# Designing a minibinder against an Anaerococcus acetyltransferase

The chemical problem at this site is that greasy and charged side chains lie close together. Isoleucines and a leucine sit among lysines and glutamates, and a binder has to accommodate both kinds of surface. The target is a GNAT family acetyltransferase from Anaerococcus, or possibly one domain of it, and the binder is a 67-residue helical miniprotein. All structures and binding effects here are computed rather than measured, and they may be mistaken.

Target sequence: MRKAGIKDIKKIEKIIDKAKKSLKKDGIDQWQIESMNEKFLLGQIETGKAYVFGNEEEILAYCFLSDEKEEAYKVWEGDFEGKNPLTIHTFAVDTAATQRGIATKFFIAIIRHAEKNSFDALRIDTHEDNFKMRGLINKLGFRKIGQIFIDEEGVKKPRICYERLL

Starting binder: GEEKKKALREEIIPILKEAIEKMKGEDTEDAKLAKMALRLAEAGKGSESFLKILREEARKIRDRANQ

Backbone model:
């Protein structure tokens, strides 16, 4: 995996747009807000904490990795075990690449990155009805922490939070 | 920190201005990227890590514009 640059923005937008459509088709209220747009993605890229995954010729996946405190996770502060966590946001795989195990490969790359940079845990949240993502998270050894609420354009929306010790 | 980011922006901006002038009137992907990159650098945004990436992108755009 490598850090995202501005040259990647159009390919990242295509991946995110496909993911939004897939989530909507499955009836999952995730990323359907207007503010999940090019400006938001450029904002993530500008932090230097946005990453792409693929091969030499194509970008197949995107995520944003944050080492900042997650306000939405504060309700479970005493239940987290990690002391120096990395949180995975905006995790998306090109839907055309789902048969190539790209999601699993990208998660493994994120784990190795977190270990190399001395993080002791990974954290992620997803919609409770996103069974594909929850299945992958469980398969990769995350434990369920509990329900959180995130703010999407002023509306509190429930998600399930997970942690994996490294 | 802030000194390195300022130095990076001061290096990036003239590279992009030169490339944009050479591509004046073009509607290519490089012309669009150069204008976007210049706008970001002039706004004072971005981490040191992002600005190092932006510098490499700016150099590649300039090199292609000189071909």
């Amino acid at each position: 995996m490598r850090k995202a640059g501005i040259k990647d923005i159009k390919k990242i937008e295509k991946i995110i747009d496909k993911a939004k459509k897939s989530l909507k088709k499955d009836g999952i209220d995730q990323w359907q807000i207007e503010s999940m747009n090019e400006k938001f993605l450029l904002g993530q890229i500008e932090t230097g904490k946005a990453y792409v995954f693929g091969n030499e010729e194509e970008i197949l996946a995107y995520c944003f990795l944050s080492d900042e405190k997650e306000e939405a996770y504060k309700v479970w502060e005493g239940d987290f075990e990690g002391k120096n966590p990395l949180t995975i946001h905006t995790f998306a795989v090109d839907t055309a690449a789902t048969q190539r195990g790209i999601a699993t490969k990208f998660f493994i790359a994120i784990i190795r990155h977190a270990e190399k940079n001395s993080f002791d845990a990974l954290r992620i949240d997803t919609h409770e009805d996103n069974f594909k993502m929850r299945g992958l998270i469980n398969k990769l050894g995350f434990r369920k922490i509990g329900q959180i609420f995130i703010d999407e354009e002023g509306v509190k929306k429930p998600r399930i939070c997970y942690e994996r010790l490294l | 920190g802030e000194e390195k980011k300022k130095a990076l922006r001061e290096e990036i901006i003239p590279i992009l201005k030169e490339a944009i002038e050479k591509m004046k009137g073009e509607d290519t992907e490089d012309a669009k990227l150069a204008k976007m990159a210049l706008r970001l650098a002039e706004a004072g945004k971005g981490s040191e890590s992002f600005l190092k990436i932006l510098r490499e992108e700016a150099r590649k755009i300039r090199d292609r514009a000189n071909q």

## Helices 2 and 3 around the target's Ile6

The first mutant changes leucine 33 to methionine, alanine 37 to valine, leucine 40 to glutamine and phenylalanine 50 to tyrosine. Binder Leu33 rests against target Ile6 and Lys7, and Phe50 against Ile6, Ile45 and Glu46. Ala37 and Leu40 graze Ile6, with Leu40 also brushing Glu46. The prediction for this set is that binding is down. No reliable complex emerges, and the loss cannot be assigned to one mutation. The starting design is kept.

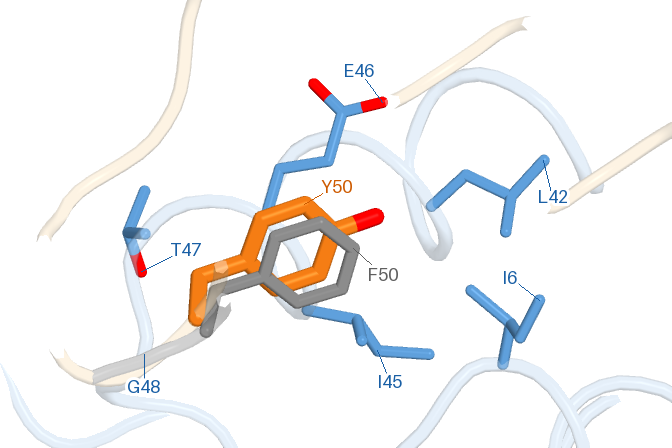
Phenylalanine 50 to tyrosine, overlaid on the earlier pose near target Ile6, Ile45 and Glu46, with the old side chain gray, the new one orange and target residues blue. Only one of the repeated predictions is pictured each time, with dashes for its possible hydrogen bonds; the description keeps to bonds found in a majority of the models.

The next mutation is alanine 43 to glycine, at a helix 2 position with no consistent target contact. With glycine in place, the binder is predicted to outperform the best design so far. Gly43 makes no steady contact either, but binder Ser47 gains a further hydrogen bond to the target's Glu46 backbone. Binder Lys45 leaves Glu46, and Lys60 moves away from the like-charged target Lys7. Glycine may let the following loop settle differently, and it is carried forward.

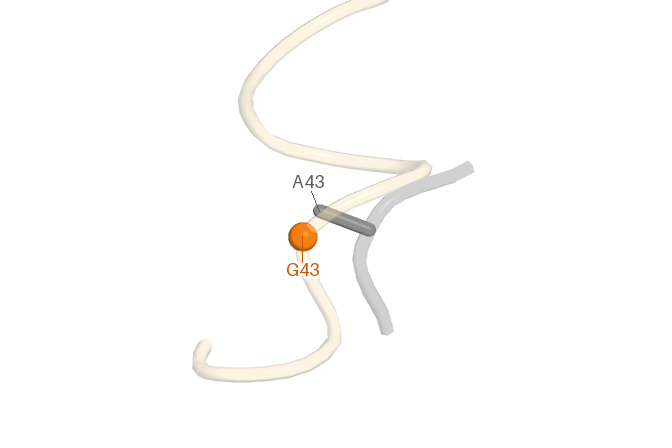
Alanine 43 to glycine, with no target residue near enough to draw.

Leucine 33 to methionine is then tested alone, replacing the side chain that lies on target Ile6 and Lys7. With this mutation, predicted binding goes down sharply. The binder has no dependable placement. Methionine is also nonpolar, so the difficulty may be its longer, more flexible shape in these surroundings. Leu33 stays.

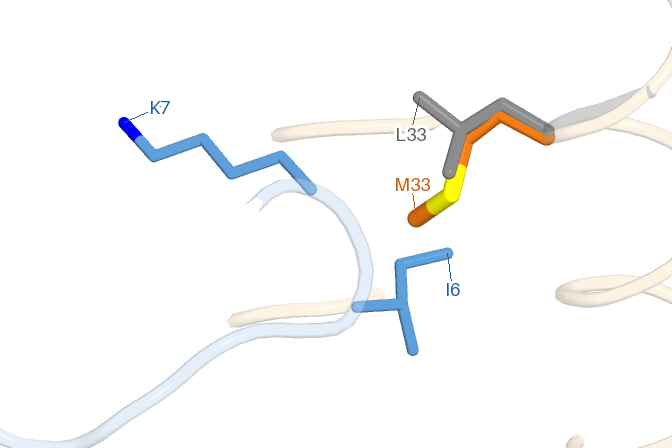
Leucine 33 to methionine, overlaid on the earlier pose beside target Ile6 and Lys7.

Glutamate 57 to aspartate shortens a helix 3 side chain that hydrogen bonds to the target's Ile6 backbone and lies against Lys7. Predicted binding after this mutation is stronger. Asp57 only skims Lys7, and binder Lys32 now approaches the like-charged target Lys10, so the contacts do not explain the gain. Asp57 joins Gly43 in the best design so far.

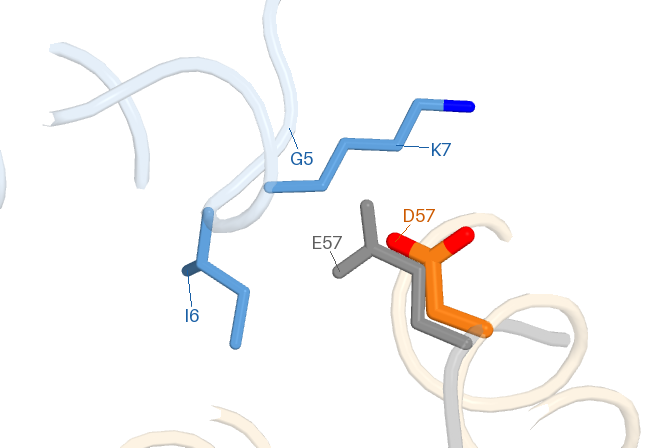
Glutamate 57 to aspartate, beside target Gly5, Ile6 and Lys7.

The next mutant combines alanine 37 to valine, leucine 40 to tyrosine, serine 49 to threonine and leucine 54 to isoleucine. Ala37 grazes target Ile6, Leu40 lies on Glu46, Ser49 hydrogen bonds to Lys3, and Leu54 presses on Ile6. This mutant's predicted affinity probably sinks far below that of the best design so far. Its position on the target is unresolved. Three of the new residues branch close to the backbone, which helices tolerate less well, and tyrosine adds bulk. Any of these could contribute, and none is kept.

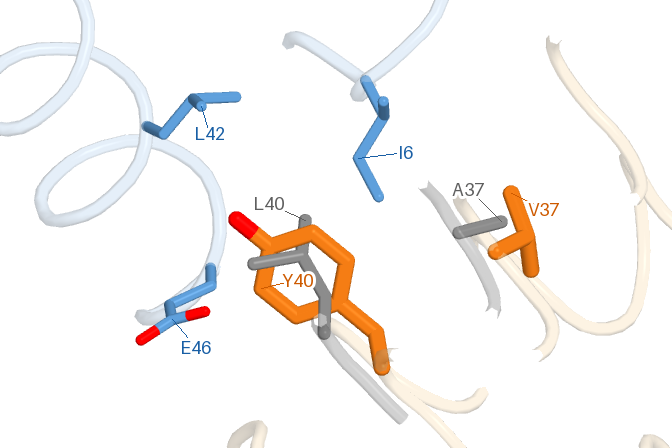
Leucine 40 to tyrosine and alanine 37 to valine, near target Ile6, Leu42 and Glu46.

## The binder's loop and the face of helix 3

Serine 47 to histidine comes with serine 49 to glutamate, phenylalanine 50 to tyrosine and aspartate 57 to tryptophan. Ser47 hydrogen bonds to the backbone of target Glu46 and Thr47, and Ser49 to Lys3. Phe50 covers Ile6, Ile45 and Glu46, while Asp57 just reaches Lys7. In the model, this mutant's engagement with the target likely fades a great deal. No credible complex forms. Histidine may be too large to stand in for serine against the target backbone, though this is not tested separately. The set is dropped.

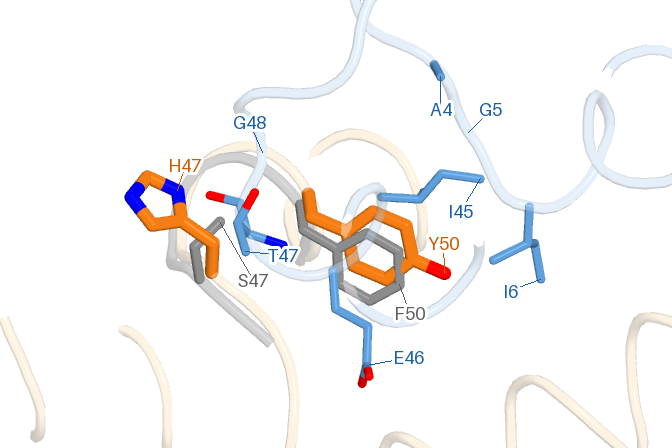
Phenylalanine 50 to tyrosine and serine 47 to histidine, overlaid on the earlier pose near target Ile45, Glu46 and Thr47.

Leucine 33 to methionine returns, now alongside Asp57, with the leucine still resting on target Ile6 and Lys7. The computed verdict is that binding is far down. Met33 keeps both contacts and binder Ser49 settles against Lys3, but binder Met36 loses its contact with target Ile9. Methionine at 33 may disturb this neighbor one helical turn away. Leu33 again stays.

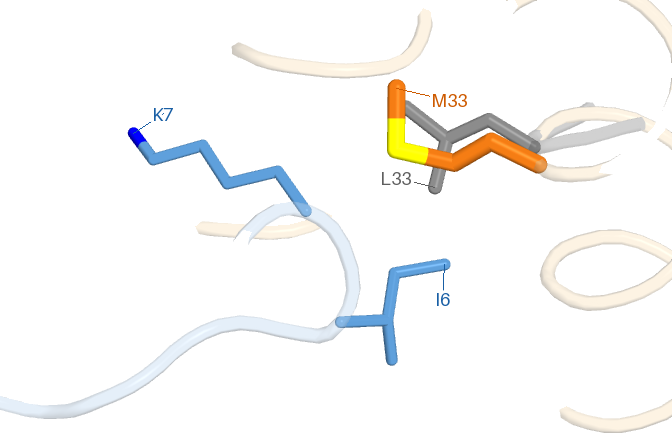
Leucine 33 to methionine, beside target Ile6 and Lys7.

The following mutant has leucine 33 to aspartate, serine 49 to asparagine, phenylalanine 50 to asparagine and aspartate 57 to tryptophan. Leu33 and Phe50 both cover target Ile6, Ser49 bonds to Lys3, and Asp57 brushes Lys7. With these in place, the binder is predicted to underperform the best design so far by a wide margin. It cannot be placed reliably. Two nonpolar contacts become polar at once, plausibly leaving Ile6 without suitable partners, and the mutant is set aside.

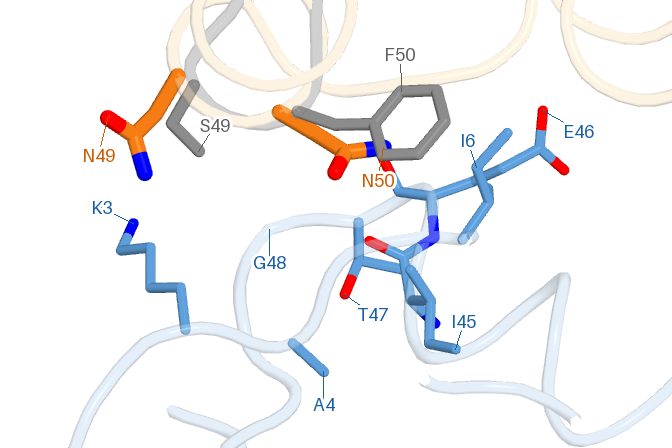
Phenylalanine 50 and serine 49 each to asparagine, overlaid on the earlier pose near target Lys3, Ile6, Ile45 and Glu46.

## Charged and nonpolar neighbors across the site

Next come lysine 4 to glutamate, methionine 36 to arginine, serine 49 to tryptophan and isoleucine 53 to aspartate. Binder Lys4, in helix 1, has no lasting target contact. Met36 lies on target Ile9 and Leu42, Ser49 hydrogen bonds to Lys3, and Ile53 leans on that same lysine. When these mutations are made, predicted binding goes up. Arg36 keeps the Ile9 contact and forms a salt bridge with Glu38, while Asp53 forms one with Lys7. Trp49 lies against Lys3 and Gly48, and Glu4 stays clear of the target. Complementary charges and a broad aromatic surface may both help, although no mutation can be credited individually. All four are carried forward.

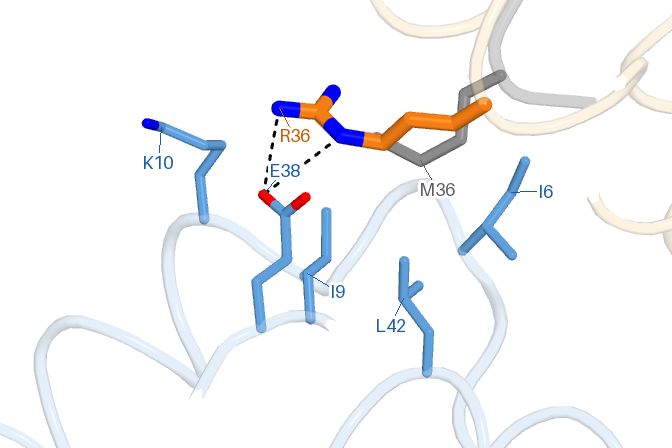
Methionine 36 to arginine, near target Ile9, Glu38 and Leu42.

Leucine 33 to valine is combined with phenylalanine 50 to leucine, aspartate 53 to asparagine and aspartate 57 to leucine. Leu33 and Phe50 contact target Ile6, with Phe50 also on Ile45 and Glu46. Asp53 pairs with Lys7, and Asp57 grazes Ile6 and Lys7. Modelled binding after these mutations is much weaker. No trustworthy arrangement is found. Shrinking two nonpolar side chains and removing the charge opposite Lys7 are all possible causes, and the set is discarded.

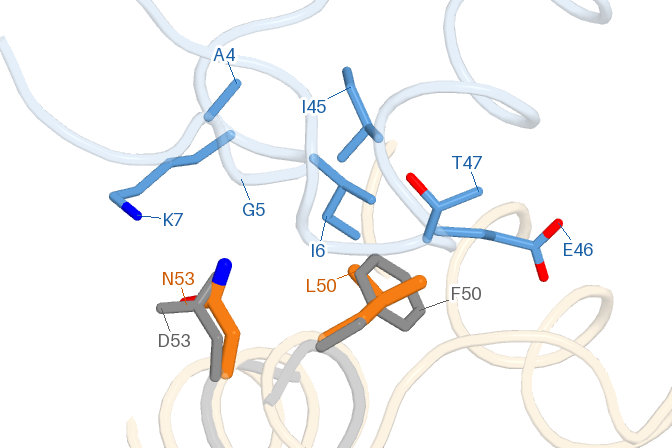
Phenylalanine 50 to leucine and aspartate 53 to asparagine, overlaid on the earlier pose near target Ile6, Lys7, Ile45 and Glu46.

Phenylalanine 50 to leucine alone removes the ring that spans target Ile6, Ile45 and Glu46. This mutant's computed affinity probably falls well below that of the best design so far. The complex again fails to take a definite shape. Leucine is nonpolar too, which suggests that the ring's size and flatness matter. Phe50 is retained.

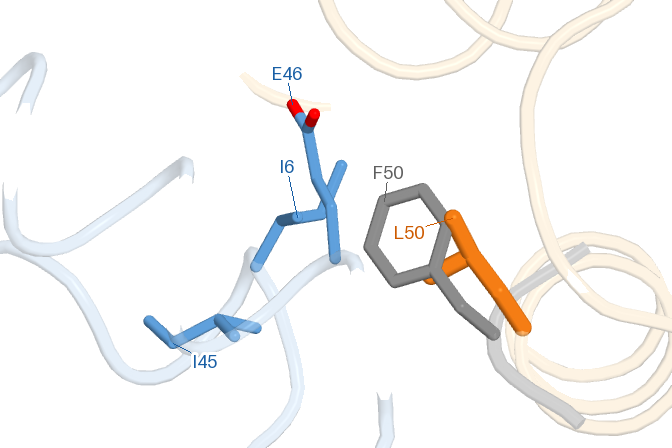
Phenylalanine 50 to leucine, beside target Ile6, Ile45 and Glu46.

Leucine 33 to methionine is now paired with aspartate 57 to glutamate. Leu33 sits on target Ile6, and Asp57 lightly touches Ile6 and Lys7. The mutant's predicted engagement with the target likely intensifies. Met33 and Glu57 both rest on Ile6, which Phe50 no longer contacts, and Trp49 shifts from Gly48 to Ala4. Both mutations are kept.

The same two residues fared badly together before Glu4, Arg36, Trp49 and Asp53 arrived. Their value therefore appears to depend on the rest of the binder, perhaps because those additions change how it sits around Ile6.

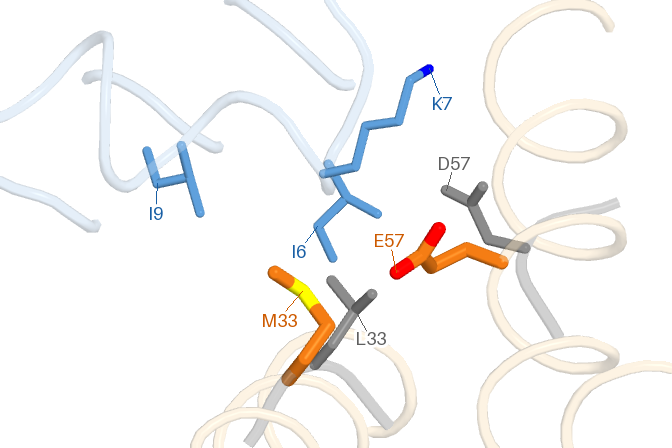
Leucine 33 to methionine and aspartate 57 to glutamate, near target Ile6, Lys7 and Ile9.

## The patches at target Ile45, Glu38 and Ile6

Phenylalanine 50 to tyrosine, made alone, adds a hydroxyl to the ring lying on target Ile45 and Glu46. The prediction here is that binding is steeply down. Tyr50 keeps both contacts, but the salt bridge from Asp53 to Lys7 disappears and Glu57 moves against that lysine. The hydroxyl may fit poorly enough to shift helix 3. Phe50 stays.

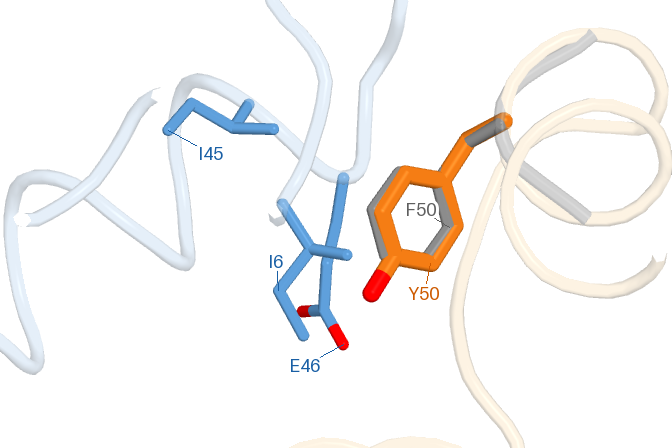
Phenylalanine 50 to tyrosine, beside target Ile6, Ile45 and Glu46.

Another mutant carries arginine 36 to isoleucine, glycine 46 to tyrosine, tryptophan 49 to aspartate and phenylalanine 50 to aspartate. Arg36 contacts target Ile9 and pairs with Glu38, and the binder's Gly46 grazes the target's Glu46. Trp49 covers Lys3 and Ala4, and Phe50 covers Ile45 and Glu46. With these in place, the binder is expected to fall far short of the best design so far. No convincing complex remains. Losing both aromatic side chains and a salt bridge, while placing an acid near Glu46, could account for this. None is adopted.

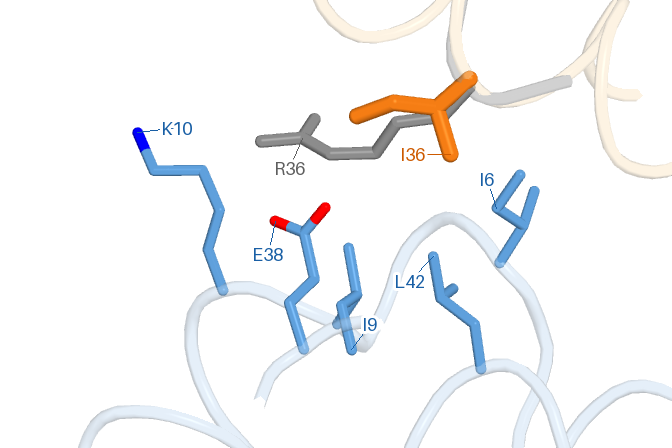
Arginine 36 to isoleucine, overlaid on the earlier pose near target Ile9, Glu38 and Leu42.

Arginine 36 to histidine replaces the side chain that lies along target Ile9 and forms the salt bridge with Glu38. When this mutation is made, computed binding goes down. His36 still touches Glu38 but loses both the salt bridge and Ile9. Shorter and mostly uncharged, histidine probably cannot do either of arginine's jobs, so Arg36 remains.

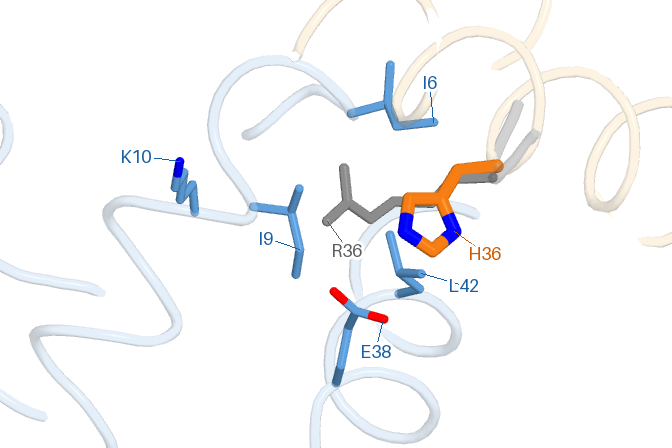
Arginine 36 to histidine, near target Ile9 and Glu38.

Methionine 33 to arginine alters a helix 2 residue that rests on target Ile6. Predicted binding after this mutation is far weaker. The binder has no well-defined position. A positive charge probably suits neither the nonpolar Ile6 nor the nearby Lys7, and Met33 is kept.

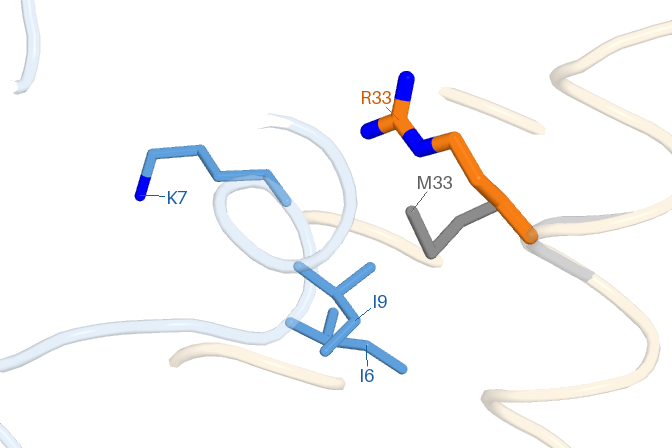
Methionine 33 to arginine, overlaid on the earlier pose near target Ile6, Lys7 and Ile9.

## The assembled interface

The best design overall is the mutant that introduced Met33 and Glu57 together. It is predicted to bind far better than the starting design, with a confidently modelled interface. It differs from the start at Glu4, Met33, Arg36, Gly43, Trp49 and Asp53, position 57 having returned to glutamate.

Final binder: GEEEKKALREEIIPILKEAIEKMKGEDTEDAKMAKRALRLAEGGKGSEWFLKDLREEARKIRDRANQ

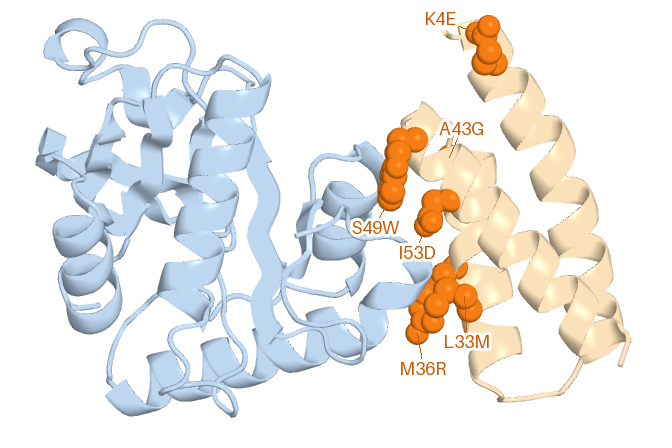
The final complex, with the target pale blue, the binder pale orange and side chains that differ from the start shown as orange spheres.

## What the target asks of a binder

The predictions favor mostly nonpolar cover for target Ile6, supplied by binder Met33, Leu40 and Leu54, with Glu57 alongside. Whether leucine or methionine suits position 33 depends on the rest of the design. Position 50 favors phenylalanine against Ile45 and Glu46. In the loop, Ser47 hydrogen bonds to the backbone of Glu46 and Thr47, and glycine is preferred to alanine at nearby position 43.

Around this center, the favored design matches the target's charges. A long, positive Arg36 reaches both Ile9 and Glu38, Asp53 pairs with Lys7, and Glu29 pairs with Lys10. Trp49 covers Lys3 and Ala4. Of these, only Arg36 is supported by a mutation made alone.

The predictions argue against a charge at position 33, a smaller or hydroxyl-bearing side chain at 50, and giving up arginine's reach and charge at 36.